Student: How does a binder grip a site where greasy aromatic side chains lie among polar loops and exposed backbone? The target is the FKBP-type PPIase domain of trigger factor from Syntrophotalea carbinolica.

Target sequence: GDIAVIDFEGFVDGEAFAGGKAEGHELELGSNSFIPGFEDQVVGMECGQDKDIEVAFPEDYGNEELAGKPAVFKVRLNQIKERVLP

Starting minibinder, 83 residues: GPPPFTESDLIAAYMQFLFQSREKQEEILERLFERIIEQGLMTEKEAEKFLKEYEEMENPDLEEEDELFEKIREIVKERMKQQ

Tutor: All structures and binding effects here are computed, not measured. Edited positions are the binder's, and the residues they touch are the target's. Each design is compared with the parent sequence, the best so far.

Student: I11, in helix 1, rests against target F8, A22 and H25. Is I to Y at position 11 worth keeping?

Tutor: Not especially; predicted binding barely changes, so the parent sequence stays. Tyrosine keeps those partners and hydrogen-bonds to the backbone of G19 and K21, perhaps only repaying the cost of displacing water.

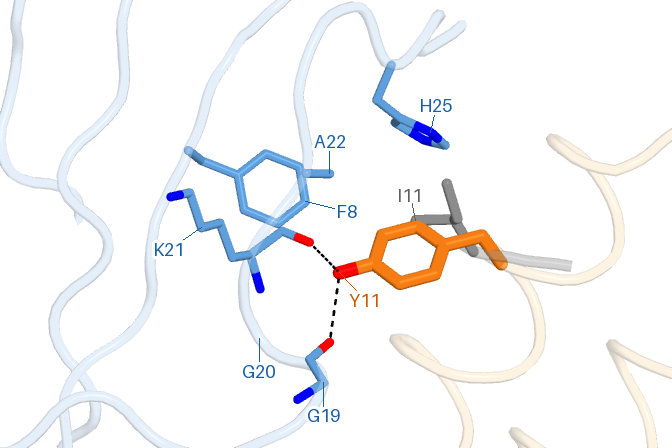
I to Y at position 11, with the old side chain gray, the new one orange, and target residues including F8, A22 and H25 blue. Only one of the repeated predictions is pictured each time, with dashes for its possible hydrogen bonds; the discussion ignores those that don't recur across predictions.

Student: L62, in helix 4, contacts target F17, F57 and L66. Does L to H at position 62 strengthen predicted binding?

Tutor: No, it weakens. Histidine adds V12, but binder S8, L18 and P60 lose hydrogen bonds. A polar ring probably suits this greasy patch poorly.

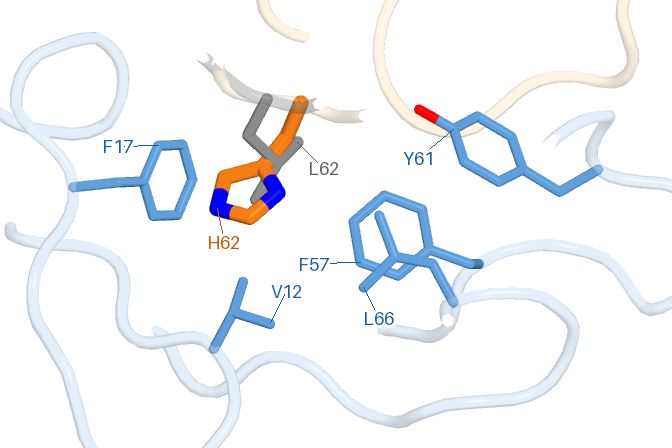
L to H at position 62, near target V12, F17, F57 and L66.

Student: What's L to I at position 62 likely to do on that patch?

Tutor: Likely nothing. Isoleucine also adds V12 but stays nonpolar, which may explain why it is tolerated.

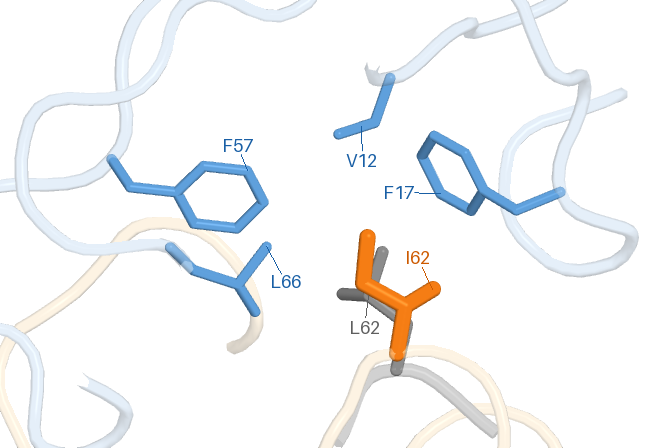
L to I at position 62, near target V12, F17, F57 and L66.

Student: Binder loop residue Q20 grazes P36, P58 and Y61. How does Q to W at position 20 affect the computed favourability of binding?

Tutor: It goes down. Tryptophan settles against P36, but binder Q16 loses its hydrogen bond to the N32 backbone. The bulk may disturb its neighbours.

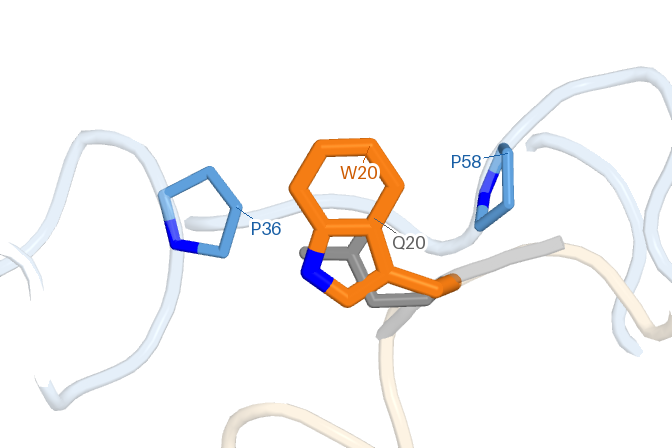
Q to W at position 20, beside target P36 and P58.

Student: Next in that loop, S21 skims target P58 and D60. Is S to T at position 21 predicted to bind more strongly?

Tutor: No, it appears comparable. Threonine leans on P58, apparently too small a gain to matter.

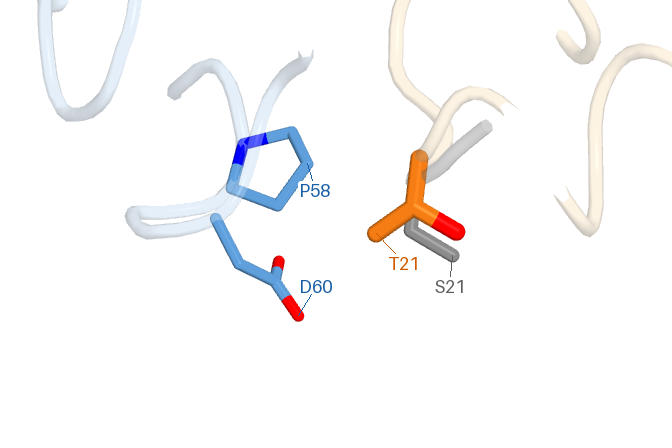
S to T at position 21, beside target P58 and D60.

Student: Q16, in helix 1, hydrogen-bonds to the target's N32 backbone and lies against S33 and F34. True or false: Q to F at position 16 costs predicted binding.

Tutor: False; it gains, and this becomes the parent sequence. Phenylalanine gives up the hydrogen bond but keeps S33 and F34, plausibly covering them better with its broad face. Binder M15, L18 and N59 also gain contacts.

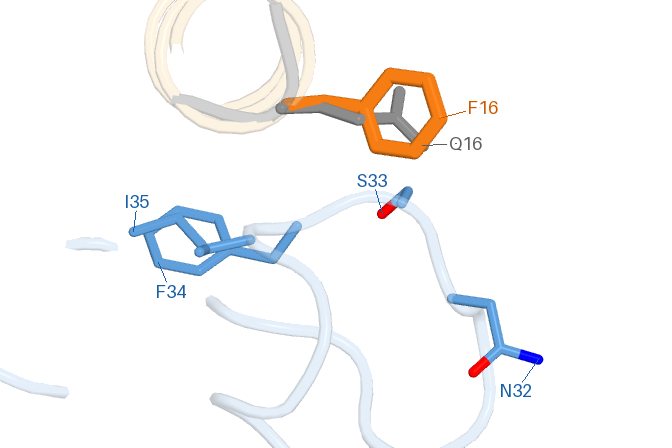
Q to F at position 16, near target N32, S33 and F34.

Student: With that ring on S33 and F34, would F to R at position 16 be worth adopting?

Tutor: Not especially; modelled binding hardly moves, so F16 stays. Arginine touches the same pair, and its flat guanidinium group may substitute for the ring.

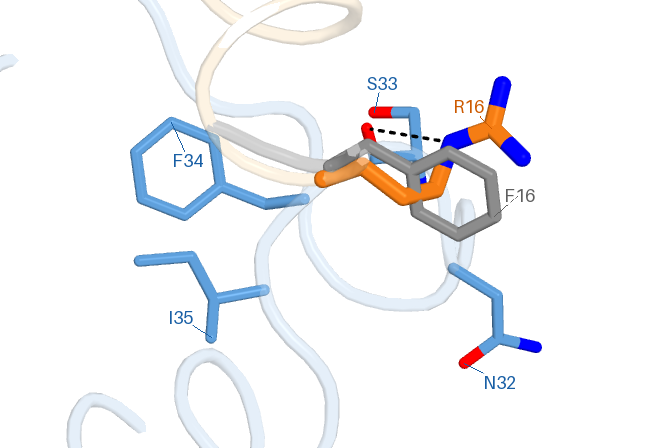
F to R at position 16, near target N32, S33 and F34.

Student: Binder A12 touches F34, Q25 in helix 2 hydrogen-bonds to Y61, and loop residue N59 contacts G62 and N63, with a backbone hydrogen bond to the latter. Do A to K at position 12, Q to G at position 25 and N to A at position 59 together bring stronger binding?

Tutor: No, predicted binding weakens. Lysine reaches S33 and F34, but glycine loses steady contact and alanine only brushes its partners. Those losses may be responsible, though no edit is isolated.

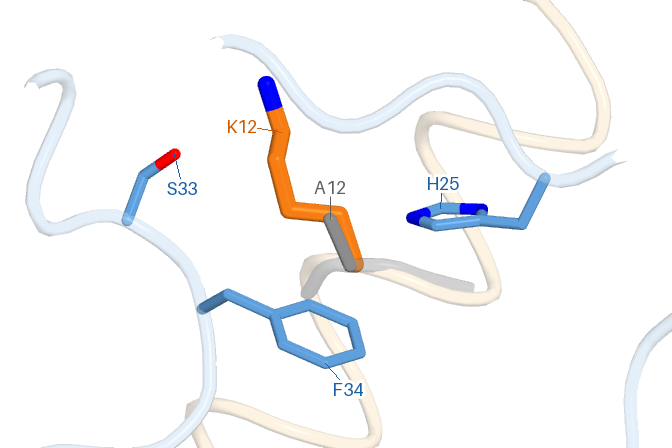
A to K at position 12, near target H25, S33 and F34.

Student: What's I to S at position 11 likely to do, given isoleucine's contacts with F8, A22 and H25?

Tutor: Likely diminish binding. Serine only grazes H25 and F34, and is probably too small and polar to replace that packing.

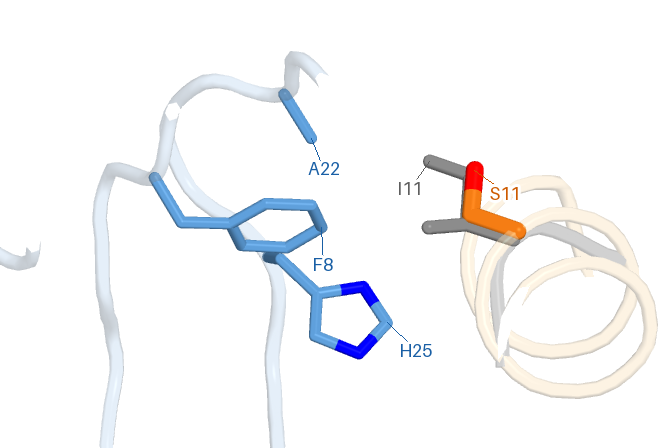
I to S at position 11, near target F8, A22 and H25.

Student: Binder F19, in helix 1, nestles among I35, V55, A56, F57, A71 and F73. How does F to A at position 19 affect the computed favourability of binding?

Tutor: It drops sharply, and the binder can no longer be placed reliably. A methyl group presumably leaves that hydrophobic pocket largely empty.

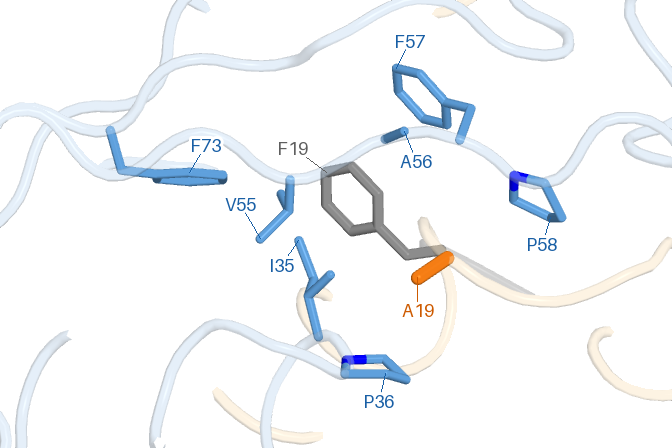
F to A at position 19, among target I35, V55, F57 and F73.

Student: Binder S21 still only skims P58 and D60. Is S to K at position 21 predicted to bind more tightly?

Tutor: No, it looks similar. Lysine meets D60, but water may screen the attraction between their charges.

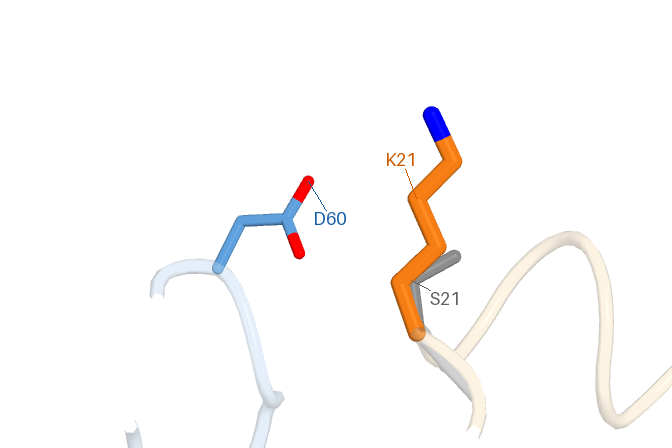
S to K at position 21, beside target D60.

Student: In the parent sequence, E65 on helix 4 hardly reaches target Y61. True or false: E to Q at position 65 sacrifices some binding.

Tutor: False; predicted binding improves, and the edit is carried forward. Glutamine hydrogen-bonds to Y61. Glutamate does so in some designs too, so the advantage may be that a neutral amide sheds water more easily.

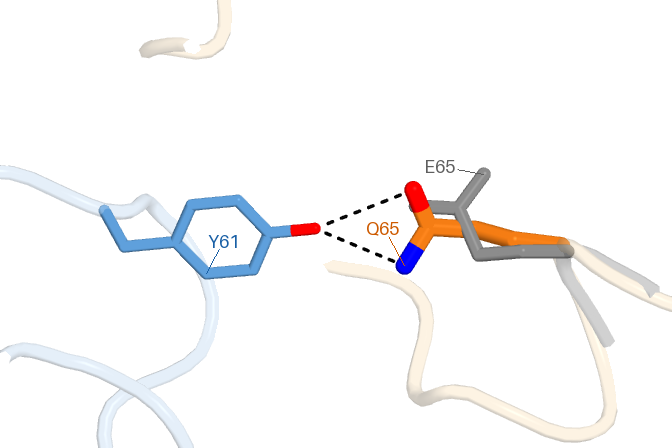
E to Q at position 65, beside target Y61.

Student: Binder F16 covers S33 and F34. Would F to I at position 16 be worth keeping?

Tutor: No, expected binding declines. Isoleucine touches both, while binder S8 loses its hydrogen bond to E26. Since arginine is tolerated, a large flat group may matter more here than greasiness.

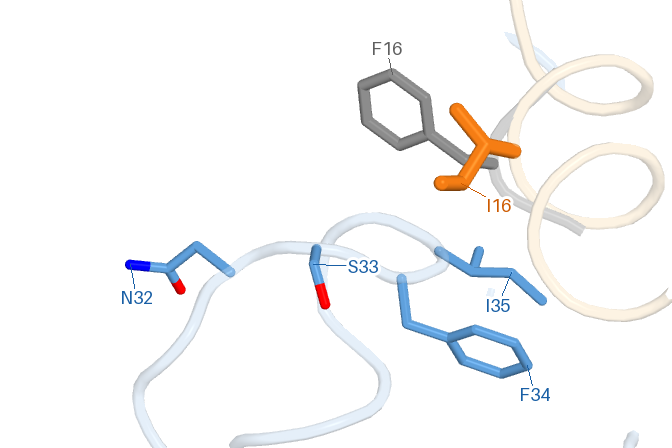
F to I at position 16, near target N32, S33 and F34.

Student: Along helix 1, S8 hydrogen-bonds to the target's E26 backbone, I11 contacts F8, A22 and H25, and Y14 lies on G19. Do S to N at position 8, I to T at position 11 and Y to Q at position 14 together strengthen binding?

Tutor: Yes, stronger binding is predicted, making this the parent sequence. Asparagine keeps the backbone bond, rests against E26 and adds a hydrogen bond to H25. Threonine retains only H25, and glutamine scarcely meets G19. The new polar contact may outweigh the lost packing, but no single edit can take the credit.

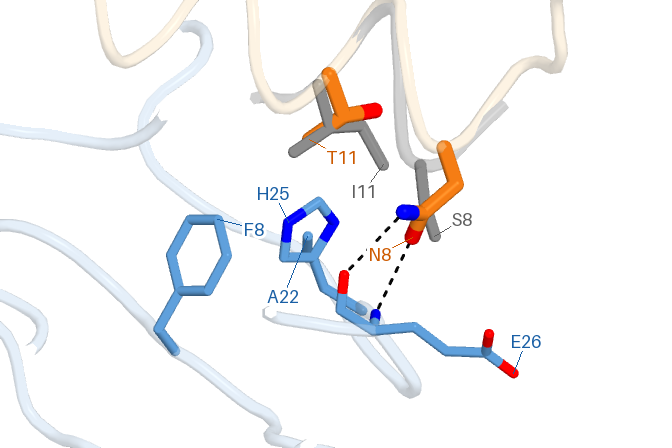
I to T at position 11 and S to N at position 8, near target F8, A22, H25 and E26.

Student: Binder L18 touches F17, and its backbone hydrogen-bonds to Y61. What's L to W at position 18 likely to do?

Tutor: Likely reduce binding. Tryptophan keeps both contacts and spreads onto G19 and G20, while binder D66 loses G19. Crowding is possible, but the contacts don't clearly explain the decline.

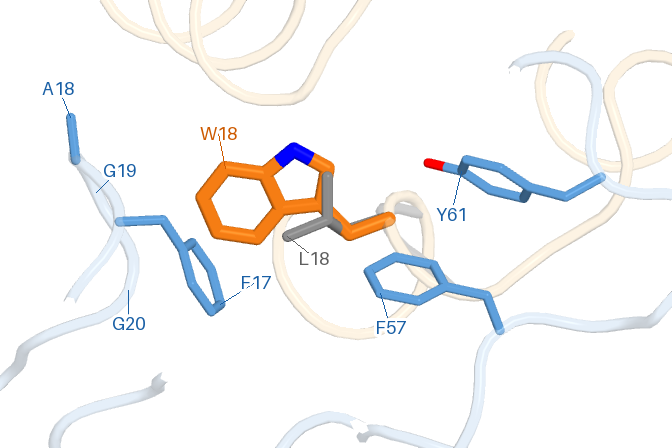
L to W at position 18, near target F17, G19, G20 and Y61.

Student: Binder loop residue P60 just brushes N63. How does P to A at position 60 affect the modelled favourability of binding?

Tutor: It is essentially unaffected. Alanine's backbone hydrogen-bonds to N63, a gain perhaps offset by a looser loop.

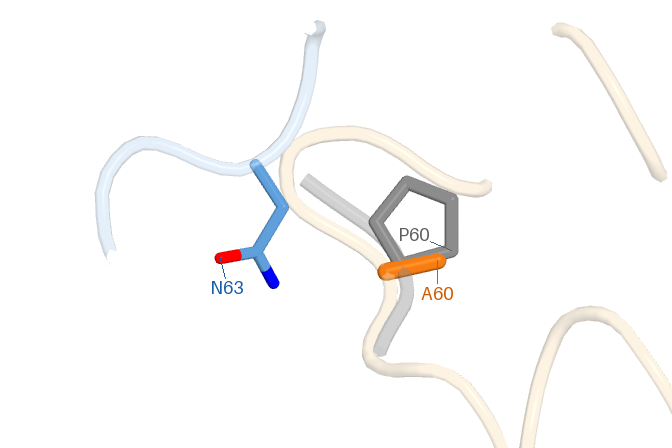
P to A at position 60, beside target N63.

Student: Binder Q20 grazes P36, P58 and Y61, R22 in helix 2 skims G62, and N59 touches G62 and bonds through its backbone to N63. Is a design with Q to F at position 20, R to Y at position 22 and N to D at position 59 predicted to bind more strongly?

Tutor: No, it appears far weaker. No dependable bound arrangement emerges, so contacts cannot tell us which edit is responsible.

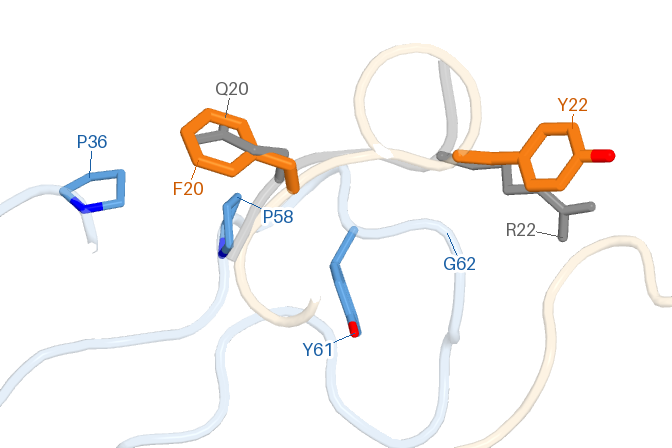
Q to F at position 20 and R to Y at position 22, near target P36, P58, Y61 and G62.

Student: Which design comes out best overall?

Tutor: The one carrying N8, T11, Q14, F16 and Q65. It is predicted to bind far better than the start, with a confidently modelled interface.

Final sequence: GPPPFTENDLTAAQMFFLFQSREKQEEILERLFERIIEQGLMTEKEAEKFLKEYEEMENPDLEEQDELFEKIREIVKERMKQQ

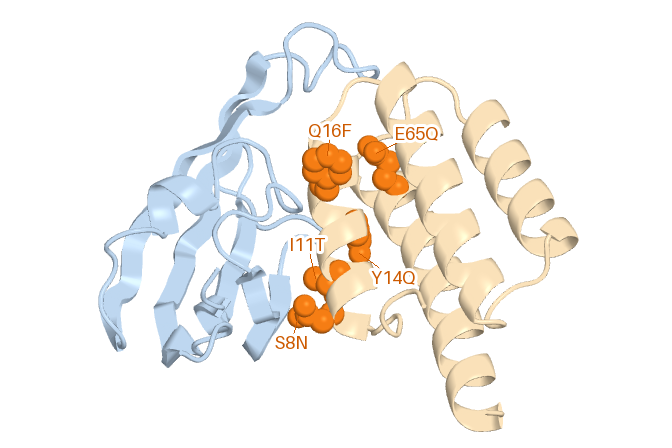
The final complex, with the target pale blue, the binder pale orange and side chains that differ from the start as orange spheres.

Student: So what does this target want from a binder?

Tutor: The predictions favor a hydrophobic centre: aromatic F19 in the pocket lined by I35, V55, F57 and F73, M15 against F8 and F34, moderately sized L18 on F17, and leucine or isoleucine at 62 against F17, F57 and L66. Position 16 does best with a large flat group over S33 and F34.

Around that centre, they favor neutral hydrogen-bonding groups: Q65 to Y61, and N8 to H25 and E26, accompanied by binder T11 and Q14. They argue against shrinking F19 to alanine, histidine at 62, serine at 11, isoleucine at 16 and tryptophan at 18 or 20. Replacing binder N59 deserves caution, though it changes only alongside other edits. An extra contact alone often brings no predicted gain.